The target is FliT, a flagellar protein from Burkholderiales.

Target sequence: MTHSTHPNVIDYYEQIASKSGEMLLAAKAGDWDMLCQKENESANLIEQLRALGEQPVLNDTDRKRRLQLLKKILADDAQIRELTEPWVKQLQSMLHSSQNSRRLGAAYS

The binder is a helical minibinder of 77 residues, and it starts as: MEFFRILLSLLGNDPQVKKIIKVLFARIYRRVILLSLEYEQDGEFPEEIIDSIEELIEEYNEVSELSKKIKKKIKKQ

Co-folded model of the target and the binder:
Amino acid sequence: MTHSTHPNVIDYYEQIASKSGEMLLAAKAGDWDMLCQKENESANLIEQLRALGEQPVLNDTDRKRRLQLLKKILADDAQIRELTEPWVKQLQSMLHSSQNSRRLGAAYS
Amino acid sequence: MEFFRILLSLLGNDPQVKKIIKVLFARIYRRVILLSLEYEQDGEFPEEIIDSIEELIEEYNEVSELSKKIKKKIKKQ
């Protein structure tokens, strides 16, 4: 797309979507440090996007591109959740096991 | 050293478990911000992302329940 020398809304969405893809790759590789780093970078981009304040009305092409990028970000995050969900389930299981003492972790063998 | 083994031994008053919960909430919060920006621009959510919103709510409930249980363990200290 464009390589503008000034920030615009679509440029931010492009960068945030790129970071979501990088987070997914990190999750697939089991690289939690990289996942956390890319999450922080995405948060910074989102705060910069919010800091723009009032934004000009987007034309139809840019509105469609923004939605496309949002859908990509959400899809990548859903896959990241699939990869991190076993960790969440294991933590919940360990907390229940401390109450039930004999419960095995068979669900994650 | 396996991460799961470390996590198992440190449950309760574990700074690393707190960090994991914080990251899980941060991921949820960032998506809430993006969805809020979409709603402010269009006044509605496109049908294509409704399933994603429902999944986000489920994720929030799951992480919230986990966070509450961890807080109970910490108070027992």
């Amino acid at each position: 797309m464009t390589h503008s020398t000034h920030p615009n809304v679509i440029d931010y969405y492009e960068q945030i979507a790129s970071k979501s893809g990088e987070m997914l790759l990190a999750a697939k590789a089991g690289d939690w440090d990289m996942l956390c780093q890319k999450e922080n970078e995405s948060a910074n981009l989102i705060e910069q996007l919010r800091a723009l304040g009032e934004q000009p009305v987007l034309n139809d092409t840019d509105r469609k591109r923004r939605l496309q990028l949002l859908k990509k970000i959400l899809a990548d995050d859903a896959q990241i959740r699939e990869l991190t969900e076993p960790w969440v389930k294991q933590l919940q299981s360990m907390l229940h096991s401390s109450q039930n003492s004999r419960r095995l972790g068979a669900a994650y063998s | 050293m396996e991460f799961f083994r470390i996590l198992l031994s440190l449950l309760g008053n574990d700074p690393q478990v707190k960090k994991i919960i914080k990251v899980l909430f941060a991921r949820i919060y960032r998506r809430v911000i993006l969805l809020s920006l979409e709603y402010e621009q269009d006044g509605e959510f496109p049908e294509e992302i409704i399933d994603s919103i429902e999944e986000l709510i489920e994720e929030y409930n799951e992480v919230s329940e986990l966070s509450k249980k961890i807080k109970k363990k910490i108070k027992k200290q």

The site lies almost entirely on the target's helices. It mixes nonpolar surfaces, such as Ile46, Leu70 and Leu74 or the stretch from Trp87 to Leu95, with charged residues such as Glu39, Arg63, Arg66, Asp77 and Arg81. All the structures and binding effects described here are computed, and none is measured. Each candidate is made by editing the binder in the best design so far.

We begin with glutamate 38 to glutamine and lysine 73 to valine. The predicted effect is better binding than the starting design. On binder helix 2, Gln38 still rests against the target's Leu70 but gives up the salt bridge to Arg66. On helix 3, Val73 only grazes the target's Leu95 and lacks the lysine's hydrogen bond to Ser98. These losses do not explain the gain, but both edits are carried forward.

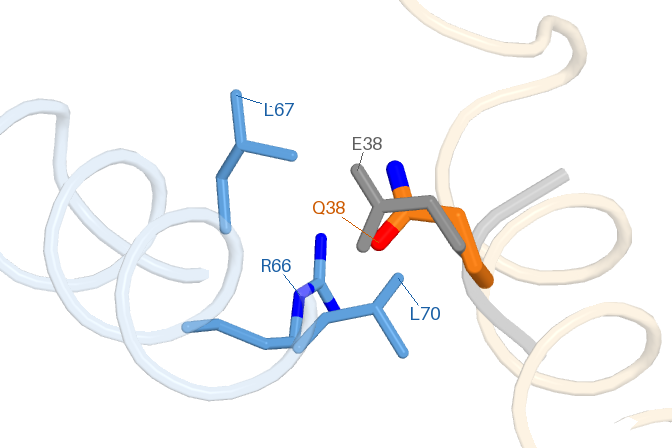
Glutamate 38 to glutamine near the target's Arg66, Leu67 and Leu70, with the old side chain in gray, the new one in orange and target residues in blue. Each close-up shows one of several predicted models, with close polar atoms joined by dashes; some don't hold up in repeat predictions, and the text doesn't count them.

If the binder is edited by lysine 19 to isoleucine, arginine 31 to lysine and glutamate 59 to tryptophan, it is expected to bind far less strongly. The model cannot place it reliably, so only the old contacts can guide us. Lys19 pairs with the target's Asp33, Arg31 pairs with Asp77 while lying against Leu74, and Glu59 sits against Arg81. Isoleucine and tryptophan remove charges that complement their neighbors, which may contribute.

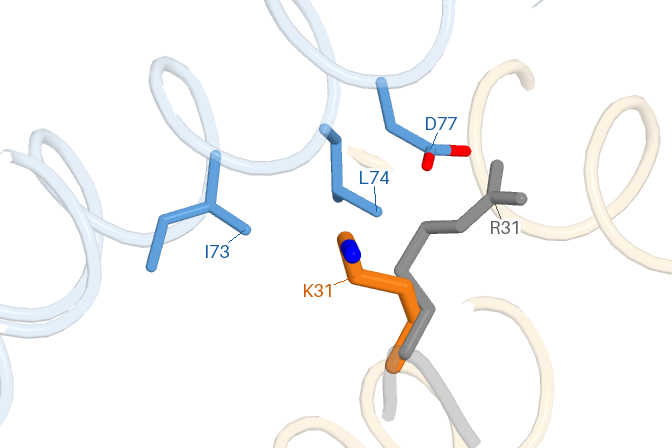
Arginine 31 to lysine, with the target's Ile73, Leu74 and Asp77.

The next candidate has isoleucine 20 to leucine, glutamate 55 to serine and glutamate 59 to histidine. Its predicted affinity stands far below that of the best design so far, with no dependable bound structure. Ile20, on helix 2, contacts the target's Trp32 and Trp87, while both glutamates lie on helix 3 near the target's Arg81. Removing negative charge beside that arginine is a plausible cost, though the reshaped side chain at position 20 could also matter.

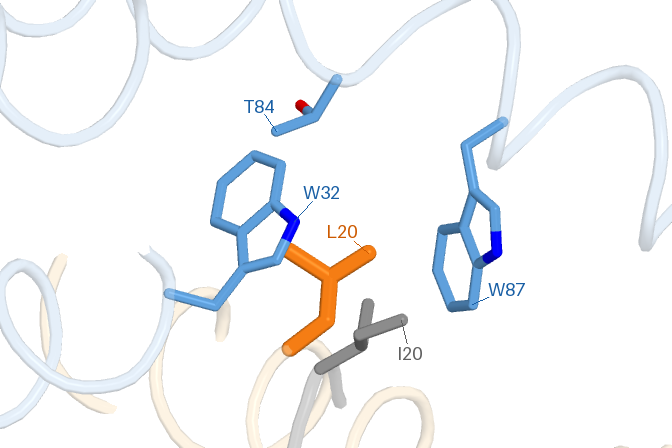
Isoleucine 20 to leucine, with the target's Trp32, Thr84 and Trp87.

Now take serine 9 to lysine with isoleucine 20 to phenylalanine. According to the prediction, this variant binds better. Position 9, on helix 1, has no lasting contact with the target before or after. Phe20 keeps the isoleucine's contacts with the target's Trp32 and Trp87 and also reaches Thr84, Val88 and Leu91. The larger ring probably fills this mostly nonpolar patch more completely, although it is not tested alone. Both edits stay.

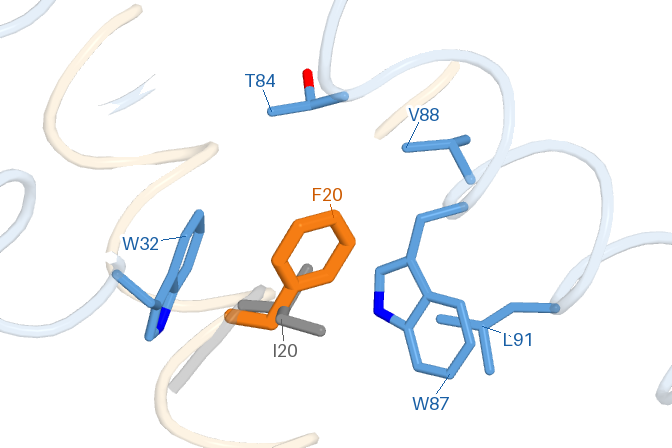
Isoleucine 20 to phenylalanine among the target's Trp32, Thr84, Trp87, Val88 and Leu91.

For leucine 11 to glycine, phenylalanine 20 to tyrosine and arginine 31 to histidine, the computed verdict is strongly unfavorable. Glycine, which has no side chain and tends to destabilize helices, loses the target's Met94. Tyr20 brings a hydroxyl into the nonpolar patch and no longer reaches the target's Trp32 or Leu91. His31 remains against Leu74 and Asp77 of the target, but without a salt bridge. The binder also shifts on the site, and any of these changes could be responsible.

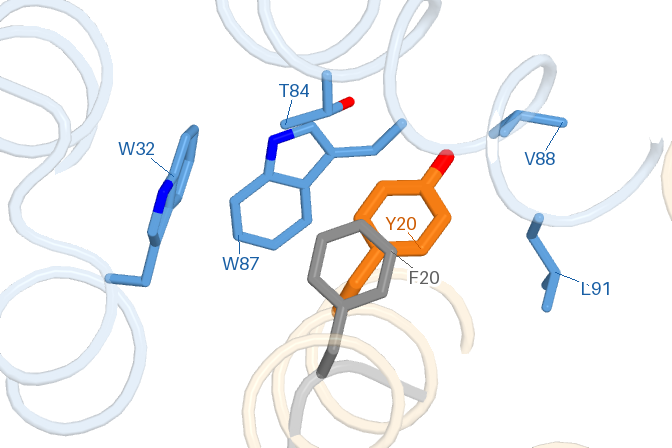
Phenylalanine 20 to tyrosine, with the target's Trp32, Thr84, Trp87, Val88 and Leu91.

Per the model, arginine 31 to tyrosine, serine 52 to proline and isoleucine 70 to aspartate probably lower affinity a great deal. No trustworthy complex emerges. Tyrosine cannot reproduce the salt bridge to the target's Asp77. Proline may distort helix 3 where Ser52 meets the target's Leu74, and aspartate puts a charge where Ile70 lies against the target's Leu95.

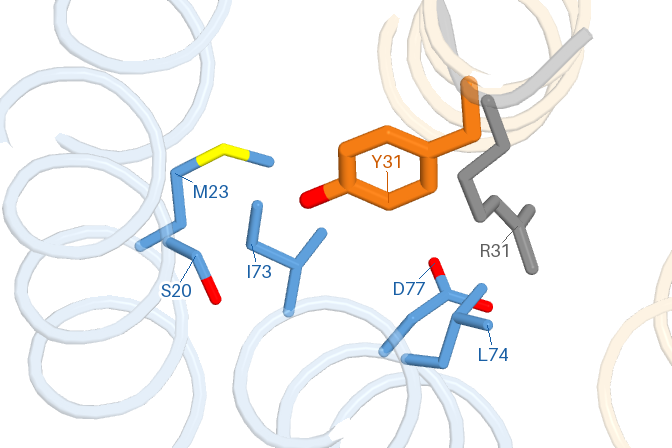
Arginine 31 to tyrosine, with the target's Met23, Ile73, Leu74 and Asp77.

Consider lysine 19 to arginine, glutamine 41 to asparagine and aspartate 42 to glutamate, all on helix 2. Their predicted effect is improved engagement of the target. Arg19 keeps the salt bridge to the target's Asp33 and the contact with Cys36, and Glu42 keeps the pairing with Arg63 and Arg66. Asn41 moves its hydrogen bond from the target's Arg66 to Gln55, while still touching Arg66. With every charge preserved, the gain may come from side-chain lengths that fit better. All three edits are carried forward.

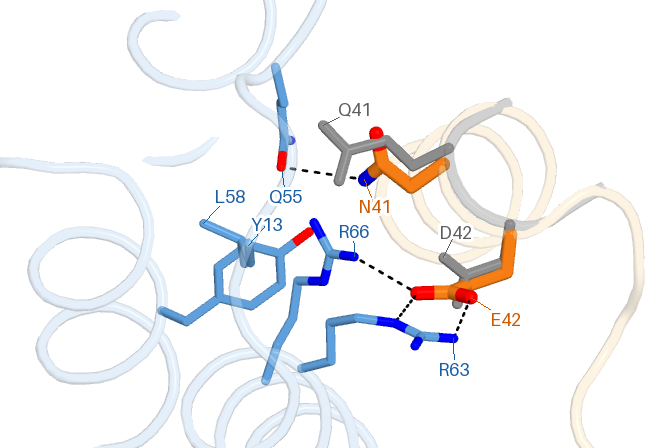
Glutamine 41 to asparagine and aspartate 42 to glutamate near the target's Gln55, Arg63 and Arg66.

With leucine 8 to asparagine, phenylalanine 20 to methionine and arginine 30 to histidine, the binder is expected to bind about as strongly as before. Asn8 lets go of the target's Leu95 and Ser98. Met20 holds Trp87 and Leu91 but exchanges Thr84 and Val88 for Gln90. His30 loses the salt bridge to the target's Glu39 and the contacts with Met23, Ala43 and Ile46, while gaining a hydrogen bond to Ser42. New contacts elsewhere, such as binder Val17 with target Met94, may compensate. The edits are not kept.

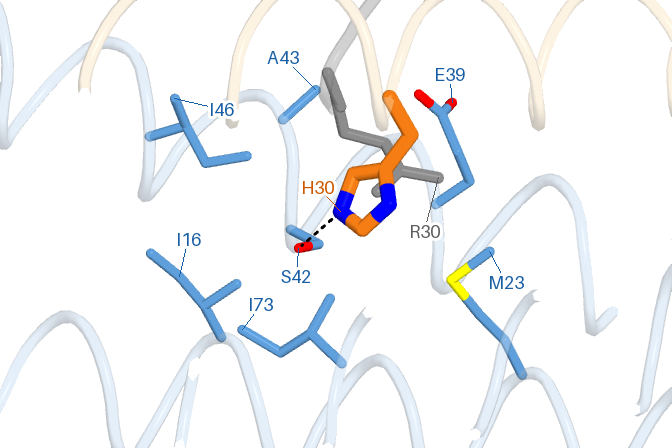
Arginine 30 to histidine, with the target's Met23, Glu39, Ser42, Ala43 and Ile46.

After leucine 8 to glutamine, leucine 34 to alanine and glutamate 42 to arginine, predicted affinity falls far below that of the best design so far. The binder's placement becomes uncertain. Leu34 sits among the target's Ile46, Leu70 and Ile73, where alanine would leave a gap, and Arg42 would face the like charges of the target's Arg63 and Arg66. These seem likelier causes than the edit at position 8, where the previous candidate carries a similar polar residue without an overall loss.

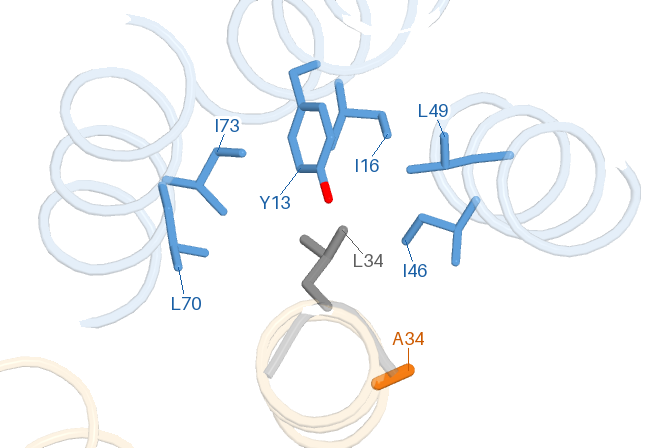
Leucine 34 to alanine, with the target's Ile46, Leu49, Leu70 and Ile73.

The variant with arginine 31 to lysine and glutamate 62 to arginine is predicted to bind worse. Lys31 preserves the contacts with the target's Leu74 and Asp77, salt bridge included. On helix 3, Arg62 gains a salt bridge to the target's Glu85, but forfeits the pairing with Arg81 and Lys89 and the contact with Val88. It also puts positive charge beside Arg81, so the reversal is the more visible suspect.

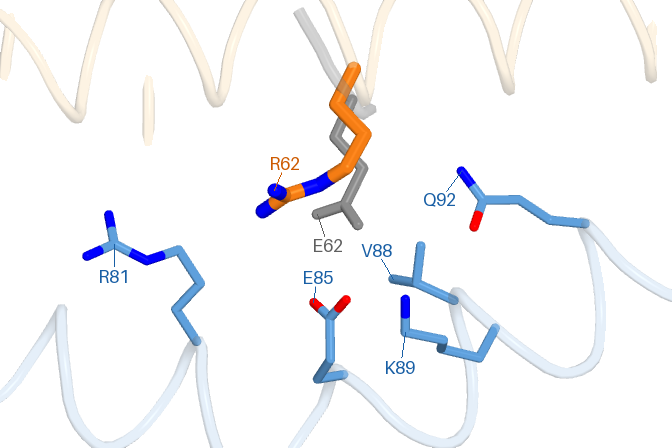
Glutamate 62 to arginine, with the target's Arg81, Glu85, Val88 and Lys89.

Turning to arginine 31 to glutamine, isoleucine 33 to serine and glutamate 42 to phenylalanine, the modelled verdict is very unfavorable. Gln31 offers the target's Asp77 a hydrogen bond in place of a salt bridge and leaves Leu74. Ser33 hydrogen-bonds to the target's Glu47 and Arg50 but loses Ile46. Phe42 touches the target's Arg66 without balancing its charge. The new hydrogen bonds apparently cannot replace the lost charge pairs and nonpolar contact.

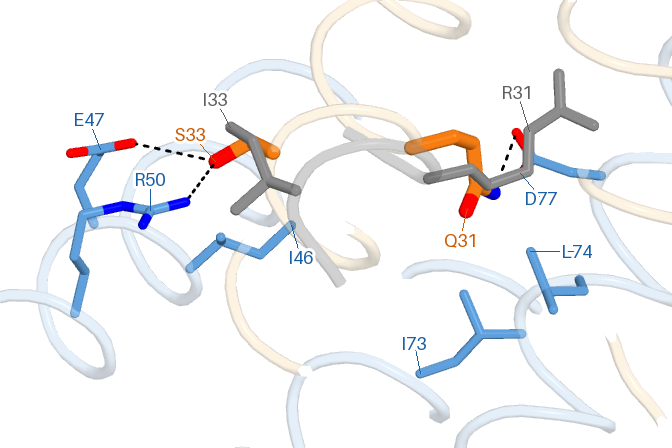
Arginine 31 to glutamine and isoleucine 33 to serine, with the target's Ile46, Glu47, Arg50, Leu74 and Asp77.

The model suggests that leucine 37 to phenylalanine with leucine 66 to glutamine sharply lowers affinity. Phe37 keeps the target's Leu49 and adds Arg50. Gln66, however, loses the leucine's hold on the target's Leu91 and Gln92, and the binder's nearby Glu62 parts from Val88 and Lys89. This suggests that helix 3 needs a nonpolar anchor here, although crowding by the new ring cannot be excluded.

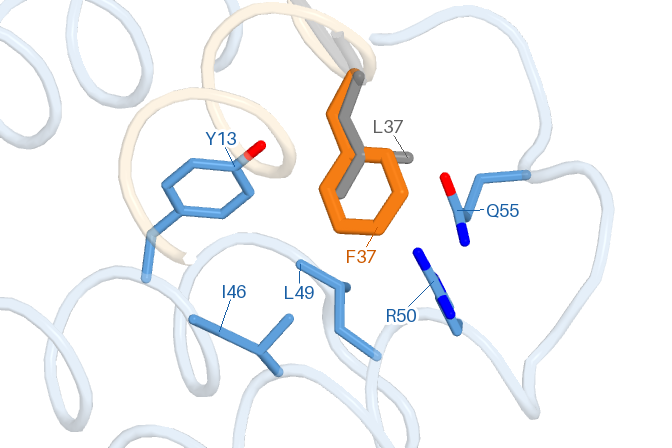
Leucine 37 to phenylalanine, with the target's Ile46, Leu49 and Arg50.

Next come glutamate 42 to aspartate, glutamate 48 to aspartate and serine 52 to proline, whose predicted effect is reduced binding. Asp42 restores the starting residue and still pairs with the target's Arg63 and Arg66. Asp48, in a binder loop, even adds a salt bridge to the target's Lys71. Pro52 only brushes the target's Leu74. The contacts explain little, though proline may strain the beginning of helix 3.

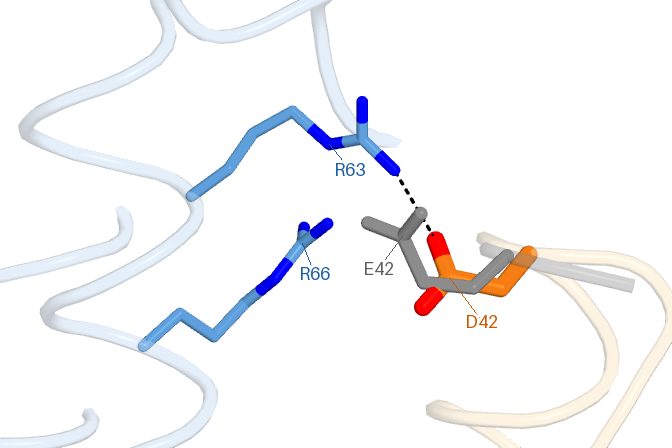
Glutamate 42 to aspartate beside the target's Arg63 and Arg66.

Given leucine 24 to isoleucine, glutamate 42 to tyrosine and glutamate 59 to aspartate, the binder is expected to bind less strongly. Ile24 settles against the target's Val88, and Asp59 forms a salt bridge with Arg81. Tyr42 hydrogen-bonds to the target's Arg66, but the charge pairing with Arg63 and Arg66 is gone, as is the bond from binder Asn41 to target Gln55. Those losses may outweigh the gains.

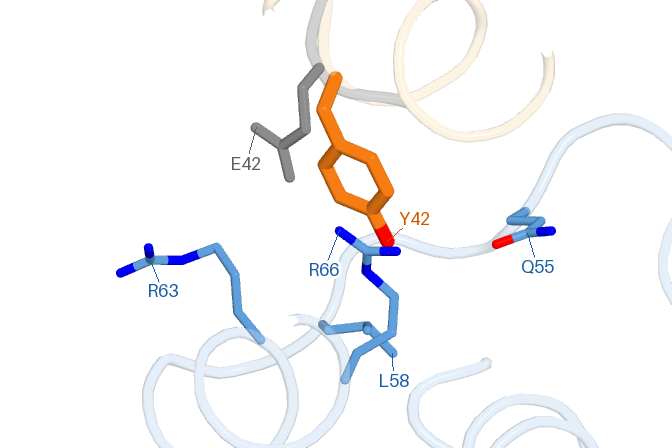
Glutamate 42 to tyrosine, with the target's Gln55, Arg63 and Arg66.

With arginine 19 to alanine and phenylalanine 20 to isoleucine, computed affinity stands below that of the best design so far. Ala19 reaches neither Asp33 nor Cys36 on the target. Ile20 returns to the target's Trp32 and Trp87, giving up Thr84, Val88 and Leu91. This agrees with the earlier case for phenylalanine, but the lost salt bridge to Asp33 may share the blame.

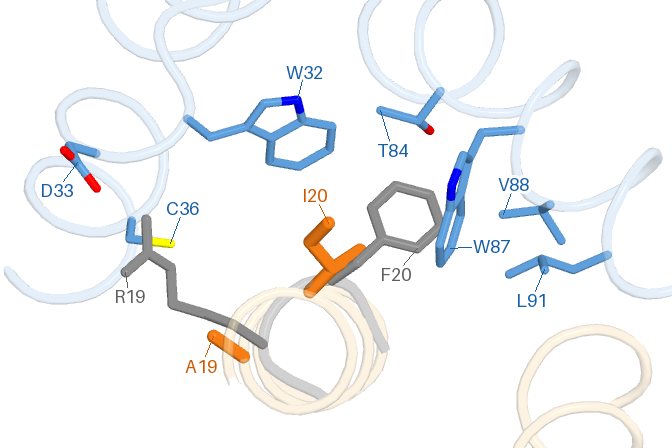
Phenylalanine 20 to isoleucine and arginine 19 to alanine, with the target's Trp32, Asp33, Cys36, Trp87 and Leu91.

A candidate with glutamate 42 to glutamine and glutamate 59 to arginine is predicted to bind far worse. The model finds no convincing arrangement of the two chains. Gln42 removes the charge that pairs with the target's Arg63 and Arg66, and Arg59 would bring positive charge up against the target's Arg81. Both edits probably spoil the electrostatic match.

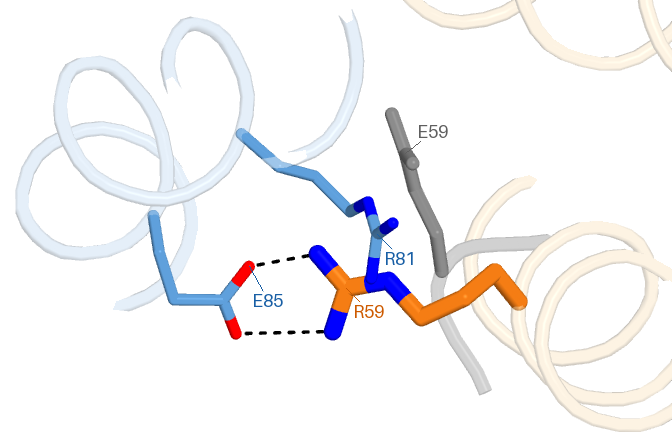
Glutamate 59 to arginine near the target's Arg81 and Glu85.

The best design overall is therefore the seventh candidate, which carries Lys9, Arg19, Phe20, Gln38, Asn41, Glu42 and Val73. It is predicted to bind far better than the start, and its interface is modelled with confidence.

Final sequence: MEFFRILLKLLGNDPQVKRFIKVLFARIYRRVILLSLQYENEGEFPEEIIDSIEELIEEYNEVSELSKKIKKVIKKQ

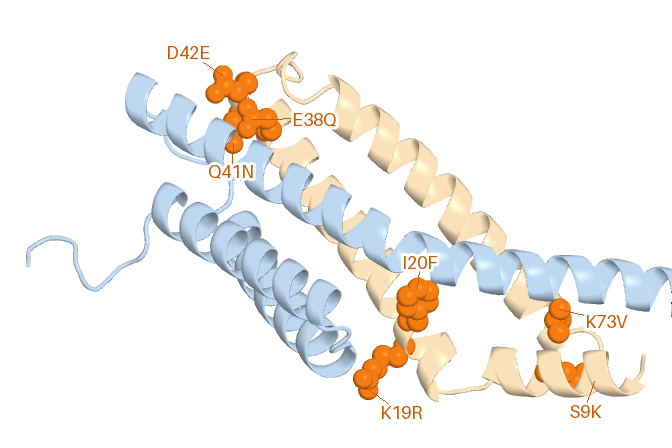
The final complex, with the target in pale blue, the binder in pale orange and the side chains that differ from the start as orange spheres.

What does this target want? The predictions favor nonpolar anchors with matching charges around them, though grouped edits make each single preference an inference. Binder position 20 suits a large nonpolar side chain against the target's Trp87 and Leu91, with phenylalanine favored and methionine apparently tolerated. Leu11, Ile33, Leu34, Leu37, Leu66 and Ile70 of the binder supply further nonpolar contact. Positive charge is favored at binder position 19, facing the target's Asp33, and at 31, facing Asp77. The binder's Arg27 also pairs with Asp77 but is never varied, while the salt bridge from Arg30 to the target's Glu39 appears replaceable. Acidic residues are favored at binder position 42, facing the target's Arg63 and Arg66, and at 59 and 62, near Arg81.

The predictions argue against neutralizing or reversing the charges at binder positions 19, 31, 42, 59 and 62, against shrinking the anchors or making them polar, and against proline at 52. They also give little reason to value a new hydrogen bond or salt bridge for its own sake, since several candidates gain one and are still predicted to bind worse.